# A nanobody against a Campylobacterales Bro-N domain protein

The surface this nanobody covers is a patchwork of helices, loops and short stretches of strand, where an aromatic ring and a leucine lie among polar and charged side chains. It belongs to a Bro-N domain-containing protein from Campylobacterales, and the sequence shown may be just one domain of it.

The target sequence: MEEITLFDVNAQENVFELSSYQNGSKYWLASELAKMLEYENYKTFSKNIGKAISVCASLSIDVSDHFRPLTNSSGDYKLDRFACFLIVMNSDIKKPNVAKAQVYFAALADTIAEIRAEQIERIEIRQEVSEKINSLNSVAKNHGVDNYANFSNAGYMGMYNMGLDQLKEIKGVEKKATLFDYMGKRELAANLFRLSETEANVQNNHIFGQKNLENTAKEVGRRVRNIMIENDGIKPELLARQKHIKDVKKEIKSIEKDYKKRDKISKN

The starting nanobody: EVKLVESGGGLVQPGGSLRLSCAASGSISSFLIVGWYRQTPGKQRDLVADITSLGFTKYGDSVKGRFTISRDNTKNTVYLQMNSLKPEDTAVYYCYGLDFSDDDYWGQGTQVTVSS

The predicted pose of the binder on its target:
């Protein structure tokens, strides 16, 4: 009896659009979106909501404009279209309806920007890298670091077989720019792991002193490098640079504006 | 003013069935969500099942597969069909509604007791 598709940009009567509510503004219930995306367990789905909210914080977008909790303390939300987009991009693409939804929301954007789930994940991991760098520097301070640049560079020597300045040249990134802002998802994740393991090694093995800290960072970096080469056969220094994180953020804000305009016109 | 009134509670043996009804004094279509919660003495009310105005259902983990929520807009009534009842299902069952203005409504409750 189902003759209407869930997500079809070319059909005005798709199930997602027909499942919206109107009360001053157009919205969807998060619990209903979860069912459309084939999530049987709302608690699992709510983790994707949390990720979408974190993306808003990283973009300086007011969460309350897009995610309005129901007053019944159910953990359910009234979501606008942009909230639905962010949640879908943070959902499990192995579910067929998630994959269809990602294509749908990308096709709805009025801009030429092409936002994929991988780019949303870059924003999330980039934030974690920043936090881990701060944590590792604090640990290194307590363990006798006296040259943070040399400590950091030792990690790059391990992972990339070259120092940071040379790596920026190979990646085509300006010397004053932050290389992490040009890393793709996989490269960011590998660096997050390298930083986390360096911190754990320094703490657990009681590593003290600048030279010992550098040797630890280099050794951890080398092990991460070997795993990456073994798995994919690609050296980390040969991974392609990506567009700057700030440009990705700008594209997402453009989608937010486009969706607000679309739904405002639809209500009239 | 909308009121929610439960009926159909009572005593039943383990493995038995009951059907709870919740009648609304106004139009049930004015509710975004209607459903059932249950409470045992000294504990918080737990969601049993709810259904949205578009027909989407949600069930608590302990009742999934045994209970079925439905609504009949022509009779302004929400039903909870409870099958394969267990002693752990013993509780006061409350009808619940959330309207489109985010105001909530509770029934007075009906006792369900599962005992041999």
């Amino acid at each position: 009896m189902e003759e209407i598709t869930l997500f079809d940009v070319n059909a005005q009567e798709n199930v997602f659009e027909l499942s919206s509510y109107q009360n001053g503004s157009k919205y969807w219930l998060a619990s209903e979106l979860a069912k459309m995306l084939e999530y049987e367990n709302y608690k699992t789905f709510s983790k994707n909501i949390g990720k979408a909210i974190s993306v808003c914080a990283s973009l300086s977008i007011d969460v309350s404009d897009h995610f309005r909790p129901l007053t019944n303390s159910s953990g359910d939300y009234k979501l606008d279209r942009f909230a639905c987009f962010l949640i879908v991009m943070n959902s499990d693409i192995k579910k067929p309806n998630v994959a269809k939804a990602q294509v749908y929301f990308a096709a709805l954007a009025d801009t030429i920007a092409e936002i994929r789930a991988e780019q949303i994940e870059r924003i999330e991991i980039r934030q974690e890298v920043s936090e881990k760098i701060n944590s590792l520097n604090s640990v290194a301070k307590n363990h006798g670091v006296d040259n943070y640049a040399n400590f950091s560079n030792a990690g790059y020597m391990g992972m990339y077989n070259m120092g940071l300045d040379q790596l920026k040249e190979i990646k085509g990134v300006e010397k004053k720019a932050t290389l992490f802002d040009y890393m793709g998802k996989r490269e960011l994740a590998a660096n997050l792991f390298r930083l986390s393991e360096t911190e754990a090694n320094v703490q657990n093995n009681h590593i003290f002193g600048q030279k010992n800290l550098e040797n630890t960072a280099k050794e951890v970096g080398r092990r991460v490098r070997n795993i990456m080469i073994e798995n994919d056969g690609i050296k980390p220094e040969l991974l392609a640079r990506q567009k700057h994180i700030k440009d990705v953020k700008k594209e997402i804000k453009s989608i937010e504006k486009d969706y607000k305009k679309r739904d405002k016109i639809s209500k009239n | 003013e909308v009121k929610l009134v439960e009926s159909g509670g009572g005593l039943v043996q383990p493995g038995g069935s009951l059907r709870l009804s919740c009648a609304a004094s106004g139009s049930i279509s004015s509710f975004l969500i209607v459903g059932w919660y249950r409470q045992t003495p000294g504990k918080q009310r737990d969601l049993v099942a709810d259904i949205t105005s578009l027909g989407f259902t949600k069930y608590g983990d302990s009742v999934k597969g045994r209970f079925t929520i439905s609504r009949d807009n022509t009779k302004n009534t929400v039903y909870l069909q409870m099958n394969s009842l267990k002693p752990e299902d013993t509780a006061v069952y409350y009808c619940y509604g959330l309207d489109f203005s985010d105001d909530d409504y509770w029934g007075q409750g009906t006792q369900v007791t599962v005992s041999s």

Residues are numbered sequentially along each chain, not by an antibody scheme. All structures and binding changes here are computed predictions, not experimental observations.

At the outset, the binder's L32 in CDR1 rests against target Y21 and L29. In CDR2, L54 lies on target S19 and Y21, while T52, F56 and T57 meet the helix carrying target E32 and K35. In CDR3, F100 reaches target Y21 and N23, and D102 reaches target T71 and K78. Each round tests one mutation against the parent sequence, the best design up to that point.

## CDR2 and the far end of CDR3

What happens when L54R puts a long, charged side chain in CDR2? The variant is predicted to bind more tightly. Leucine only rests against target S19 and Y21, whereas arginine keeps that packing and hydrogen-bonds to Y21 and to the target backbone at L18, S19 and S20. Elsewhere, binder T52 settles against target L29, S53 bonds to target Y21 and K64 to the backbone of target E40, while T57 loses its bond to target K35. The gain probably comes from satisfying polar groups that leucine cannot. L54R joins the parent sequence.

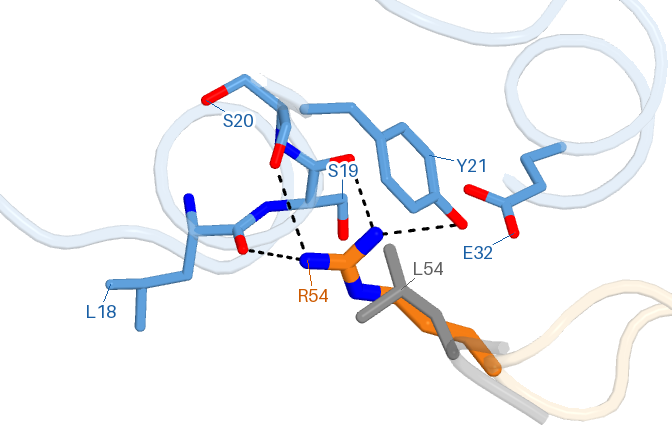
L54R beside target L18, S19, S20, Y21 and E32, with the old side chain gray, the new one orange and target residues blue. The close-ups each come from a single predicted structure, whose polar contacts are dashed; some don't hold up in repeat predictions, and the text doesn't count them.

How does D104H, late in CDR3, fare? It is predicted to be severely damaging. The aspartate has no lasting contact with the target, yet with histidine the complex can no longer be modelled with confidence. The contacts do not explain this, though the aspartate may support the loop's shape. D104 stays.

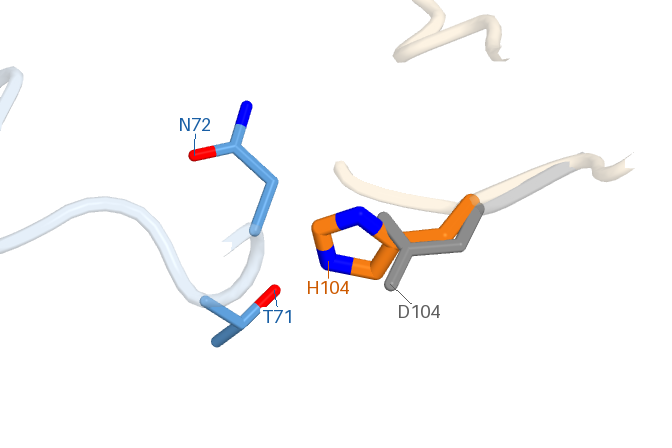
D104H, laid onto the earlier design's pose, near target T71 and N72.

What does T52I do in CDR2? This variant is expected to be a far weaker binder, and it has no reliable modelled position on the target. Threonine packs against target L29 and E32 and hydrogen-bonds to E32. Isoleucine is similarly branched but larger and without a hydroxyl, so it plausibly crowds the site and deprives the glutamate of a partner. T52 is kept.

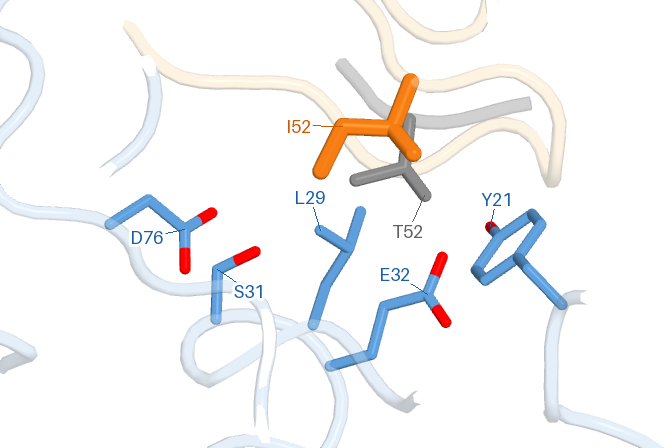
T52I among target Y21, L29, S31, E32 and D76.

Back at position 54, how does the shorter, neutral side chain of R54N compare? It outperforms the parent sequence in silico. Asparagine gives up the backbone bonds to target L18 and S20, keeps hydrogen bonds to Y21 and the S19 backbone, and now packs against and bonds to E32. The bonds from binder S53 and K64 disappear. A compact amide, able to both donate and accept hydrogen bonds, seems to suit this spot better than a long cation. N54 is carried forward.

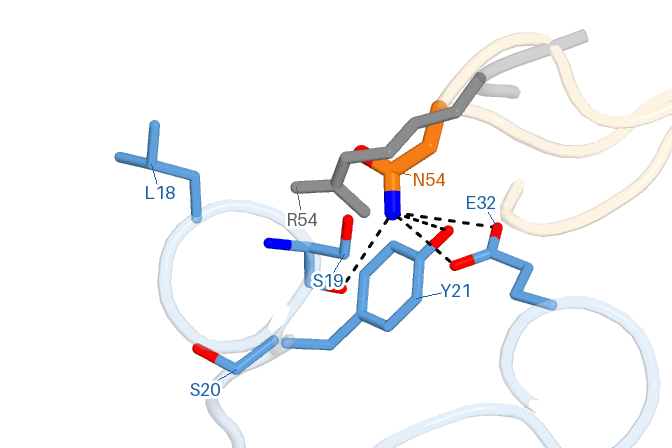
R54N with target L18, S19, S20, Y21 and E32.

## CDR3 along the target's loops

Does one extra methylene matter in D102E? The mutation is predicted to be advantageous. Aspartate already forms a salt bridge with target K78 and bonds to T71 through its own backbone. Glutamate preserves both, hydrogen-bonds further to the side chain and backbone of T71, and lies against L70, T71 and K78. Nearby, binder Y96 trades packing for a hydrogen bond with target N72, and L98 comes to rest on that residue. The longer reach apparently lets the same charge fit more closely. E102 enters the parent sequence.

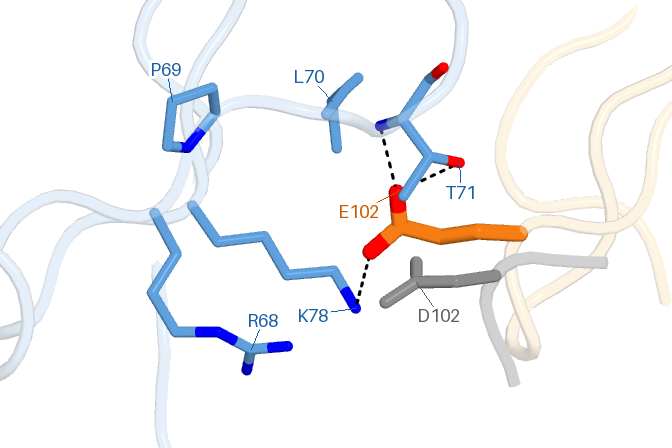
D102E beside target R68, P69, L70, T71 and K78.

What follows when L98H places a polar ring in CDR3? The design is predicted to bind more weakly. Leucine leans on target N72, while histidine instead touches L70 and hydrogen-bonds to K78. Binder I33 gains contact with target L29, and Y37 with target N72. However, E102 loses its packing on target L70 and its own backbone's bond to T71, and F56 slips off target M36. Histidine may be intruding on the patch that E102 occupies. L98 remains.

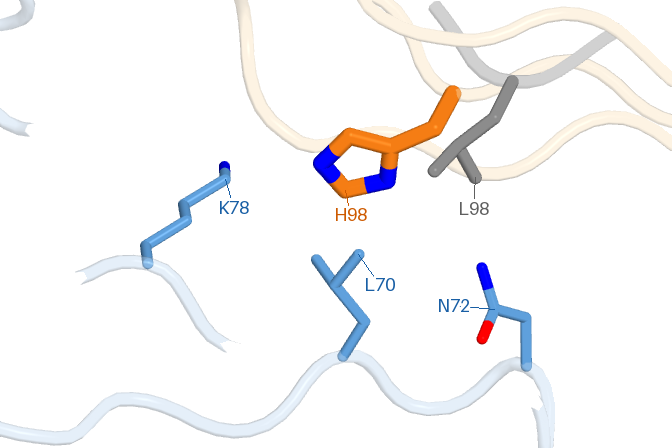
L98H near target L70, N72 and K78.

And if F100M exchanges a ring for a flexible chain? The variant underperforms in silico. Both residues pack against target Y21, and methionine also bonds to target N23 through its backbone, while binder T52 loses touch with target L29. The contacts alone give no clear reason, but a rigid aromatic ring may be the better partner for a tyrosine. The parent sequence keeps F100.

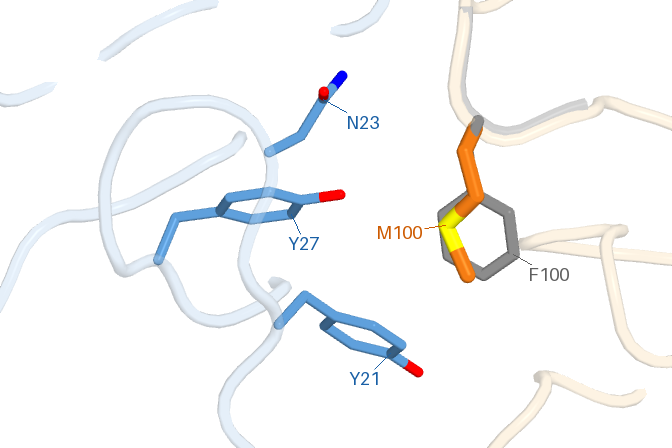
F100M with target Y21, N23 and Y27.

## Serines in the CDR loops

What is the effect of a negative charge in CDR1, through S29D? It is predicted to be harmless, with no real gain. Neither serine nor aspartate makes a persistent contact with the target, so the charge presumably just faces solvent. The mutation is not adopted.

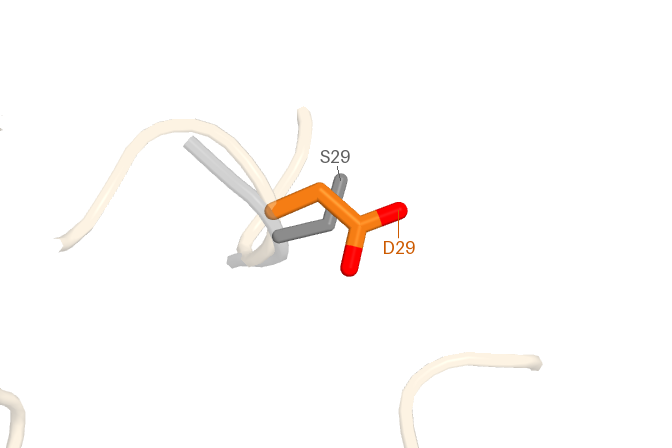
S29D, with no target residue close enough to be drawn.

How does the hydrophobic substitution S53V play out in CDR2? Predicted binding is about the same. Serine only grazes target Y21, and valine packs against it. Meanwhile, binder T52 loses contact with target L29, and the backbone of N54 loses its bond to target Y21. These changes may cancel, and S53 stays.

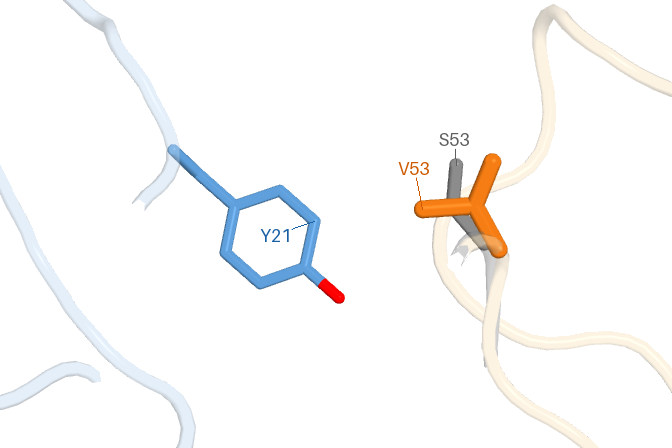
S53V next to target Y21.

What about S101D, an additional acid in CDR3? It is predicted to be tolerated, leaving binding essentially unchanged. Serine has no regular partner on the target, and aspartate merely brushes target N23, probably too lightly to matter. The parent sequence retains S101.

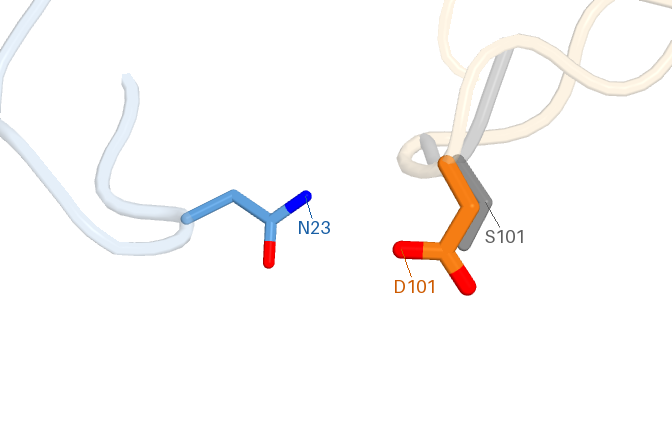
S101D next to target N23.

Where does S53E leave the design? It performs about as well as the parent sequence in silico. Like valine, glutamate turns a glancing touch on target Y21 into packing. Since hydrophobic and charged replacements fare alike, position 53 seems to accept varied chemistry without rewarding it. Serine is again kept.

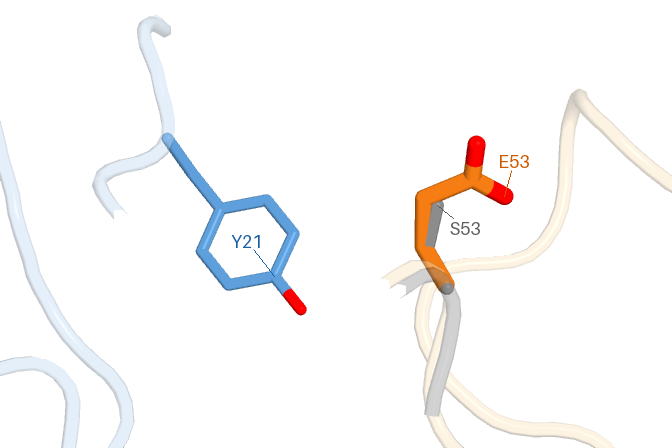
S53E next to target Y21.

## Where CDR1 and CDR2 meet the target

What comes of enlarging a CDR1 side chain with L32F? The variant is predicted to bind much more weakly. Leucine sits against target Y21 and L29, and phenylalanine extends that reach to Y27 and L70. But binder T52 parts from target L29, L98 parts from target N72, and the N54 backbone loses its bond to target Y21. The ring may wedge the surfaces apart, so touching more residues need not mean fitting better. L32 stays.

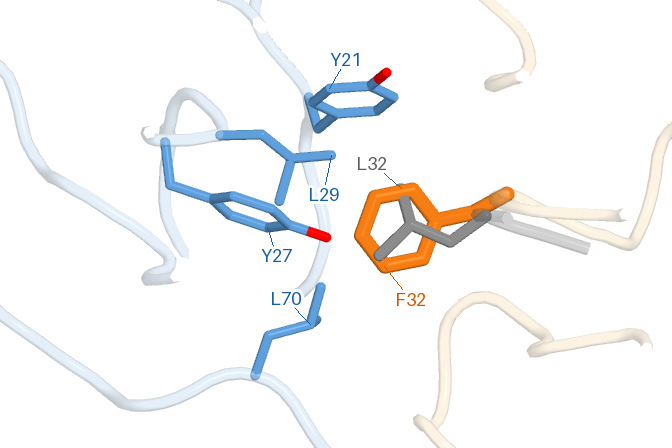
L32F among target Y21, Y27, L29 and L70.

How does N54T, from one small polar residue to another, turn out? It is predicted to be very harmful. Threonine still hydrogen-bonds to target Y21 and E32, but it loses the bond to the S19 backbone, the packing on E32 and its own backbone's bond to Y21. Binder T52 also leaves target L29. Arginine and asparagine both bond to the S19 backbone, whereas leucine and threonine do not, which suggests that this interaction matters. N54 is retained.

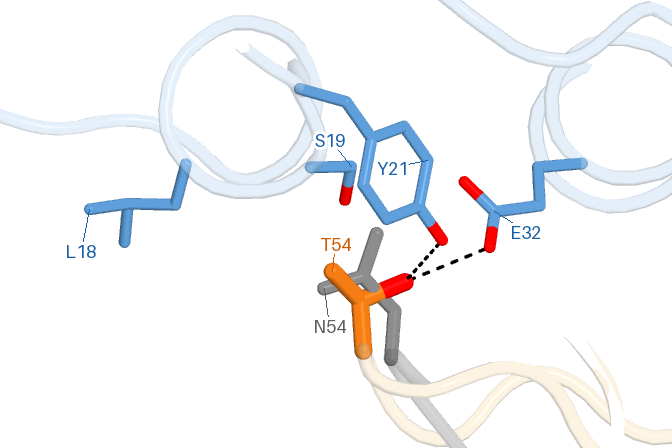
N54T with target L18, S19, Y21 and E32.

What happens when I33G removes a CDR1 side chain altogether? The result is expected to be a weaker binder. Isoleucine only skims target L70, and glycine has no stable contact. Binder T52 loses its contact with target L29, and N54 its backbone bond to target Y21. Those losses also accompany the neutral S53V, so a likelier explanation is that isoleucine braces its neighbours and glycine loosens them. I33 is kept.

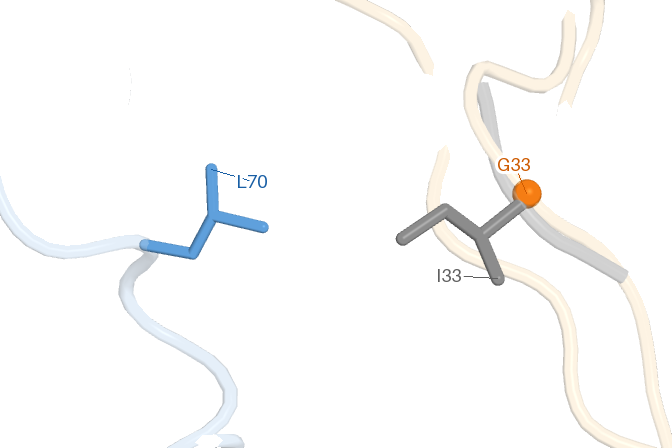
I33G near target L70.

## The whole interface

The best design overall is L54N/D102E, with position 54 having passed through arginine. It is predicted to bind far more tightly than the starting nanobody, although confidence in its modelled interface is only moderate.

Its sequence: EVKLVESGGGLVQPGGSLRLSCAASGSISSFLIVGWYRQTPGKQRDLVADITSNGFTKYGDSVKGRFTISRDNTKNTVYLQMNSLKPEDTAVYYCYGLDFSEDDYWGQGTQVTVSS

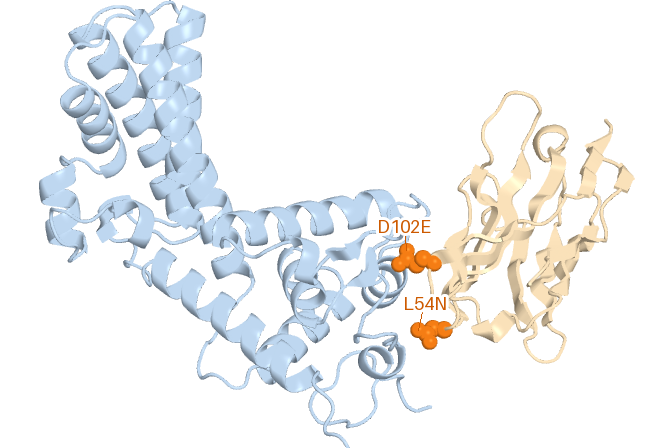
The final complex, with the target pale blue, the binder pale orange and the side chains that differ from the start as orange spheres.

Around target S19, Y21 and E32, the predictions favor precisely placed polar groups: asparagine at binder position 54, reaching the S19 backbone, and threonine at 52, bonding to E32. Beside them, they favor leucine at 32 against target Y21 and L29, and phenylalanine at 100 against Y21. F56 covers target E32, K35 and M36, though no round tests it.

On the other patch, the predictions favor glutamate at binder position 102, spanning target L70, T71 and K78, with L98 and the untested Y96 at target N72. They also favor keeping I33 and D104, despite how little these touch the target. Binder positions 29, 53 and 101 accept the replacements tried without benefit. The changes predicted to be worth avoiding are extra bulk at 32, isoleucine at 52, threonine or leucine at 54, glycine at 33, methionine at 100, and histidine at 98 or 104.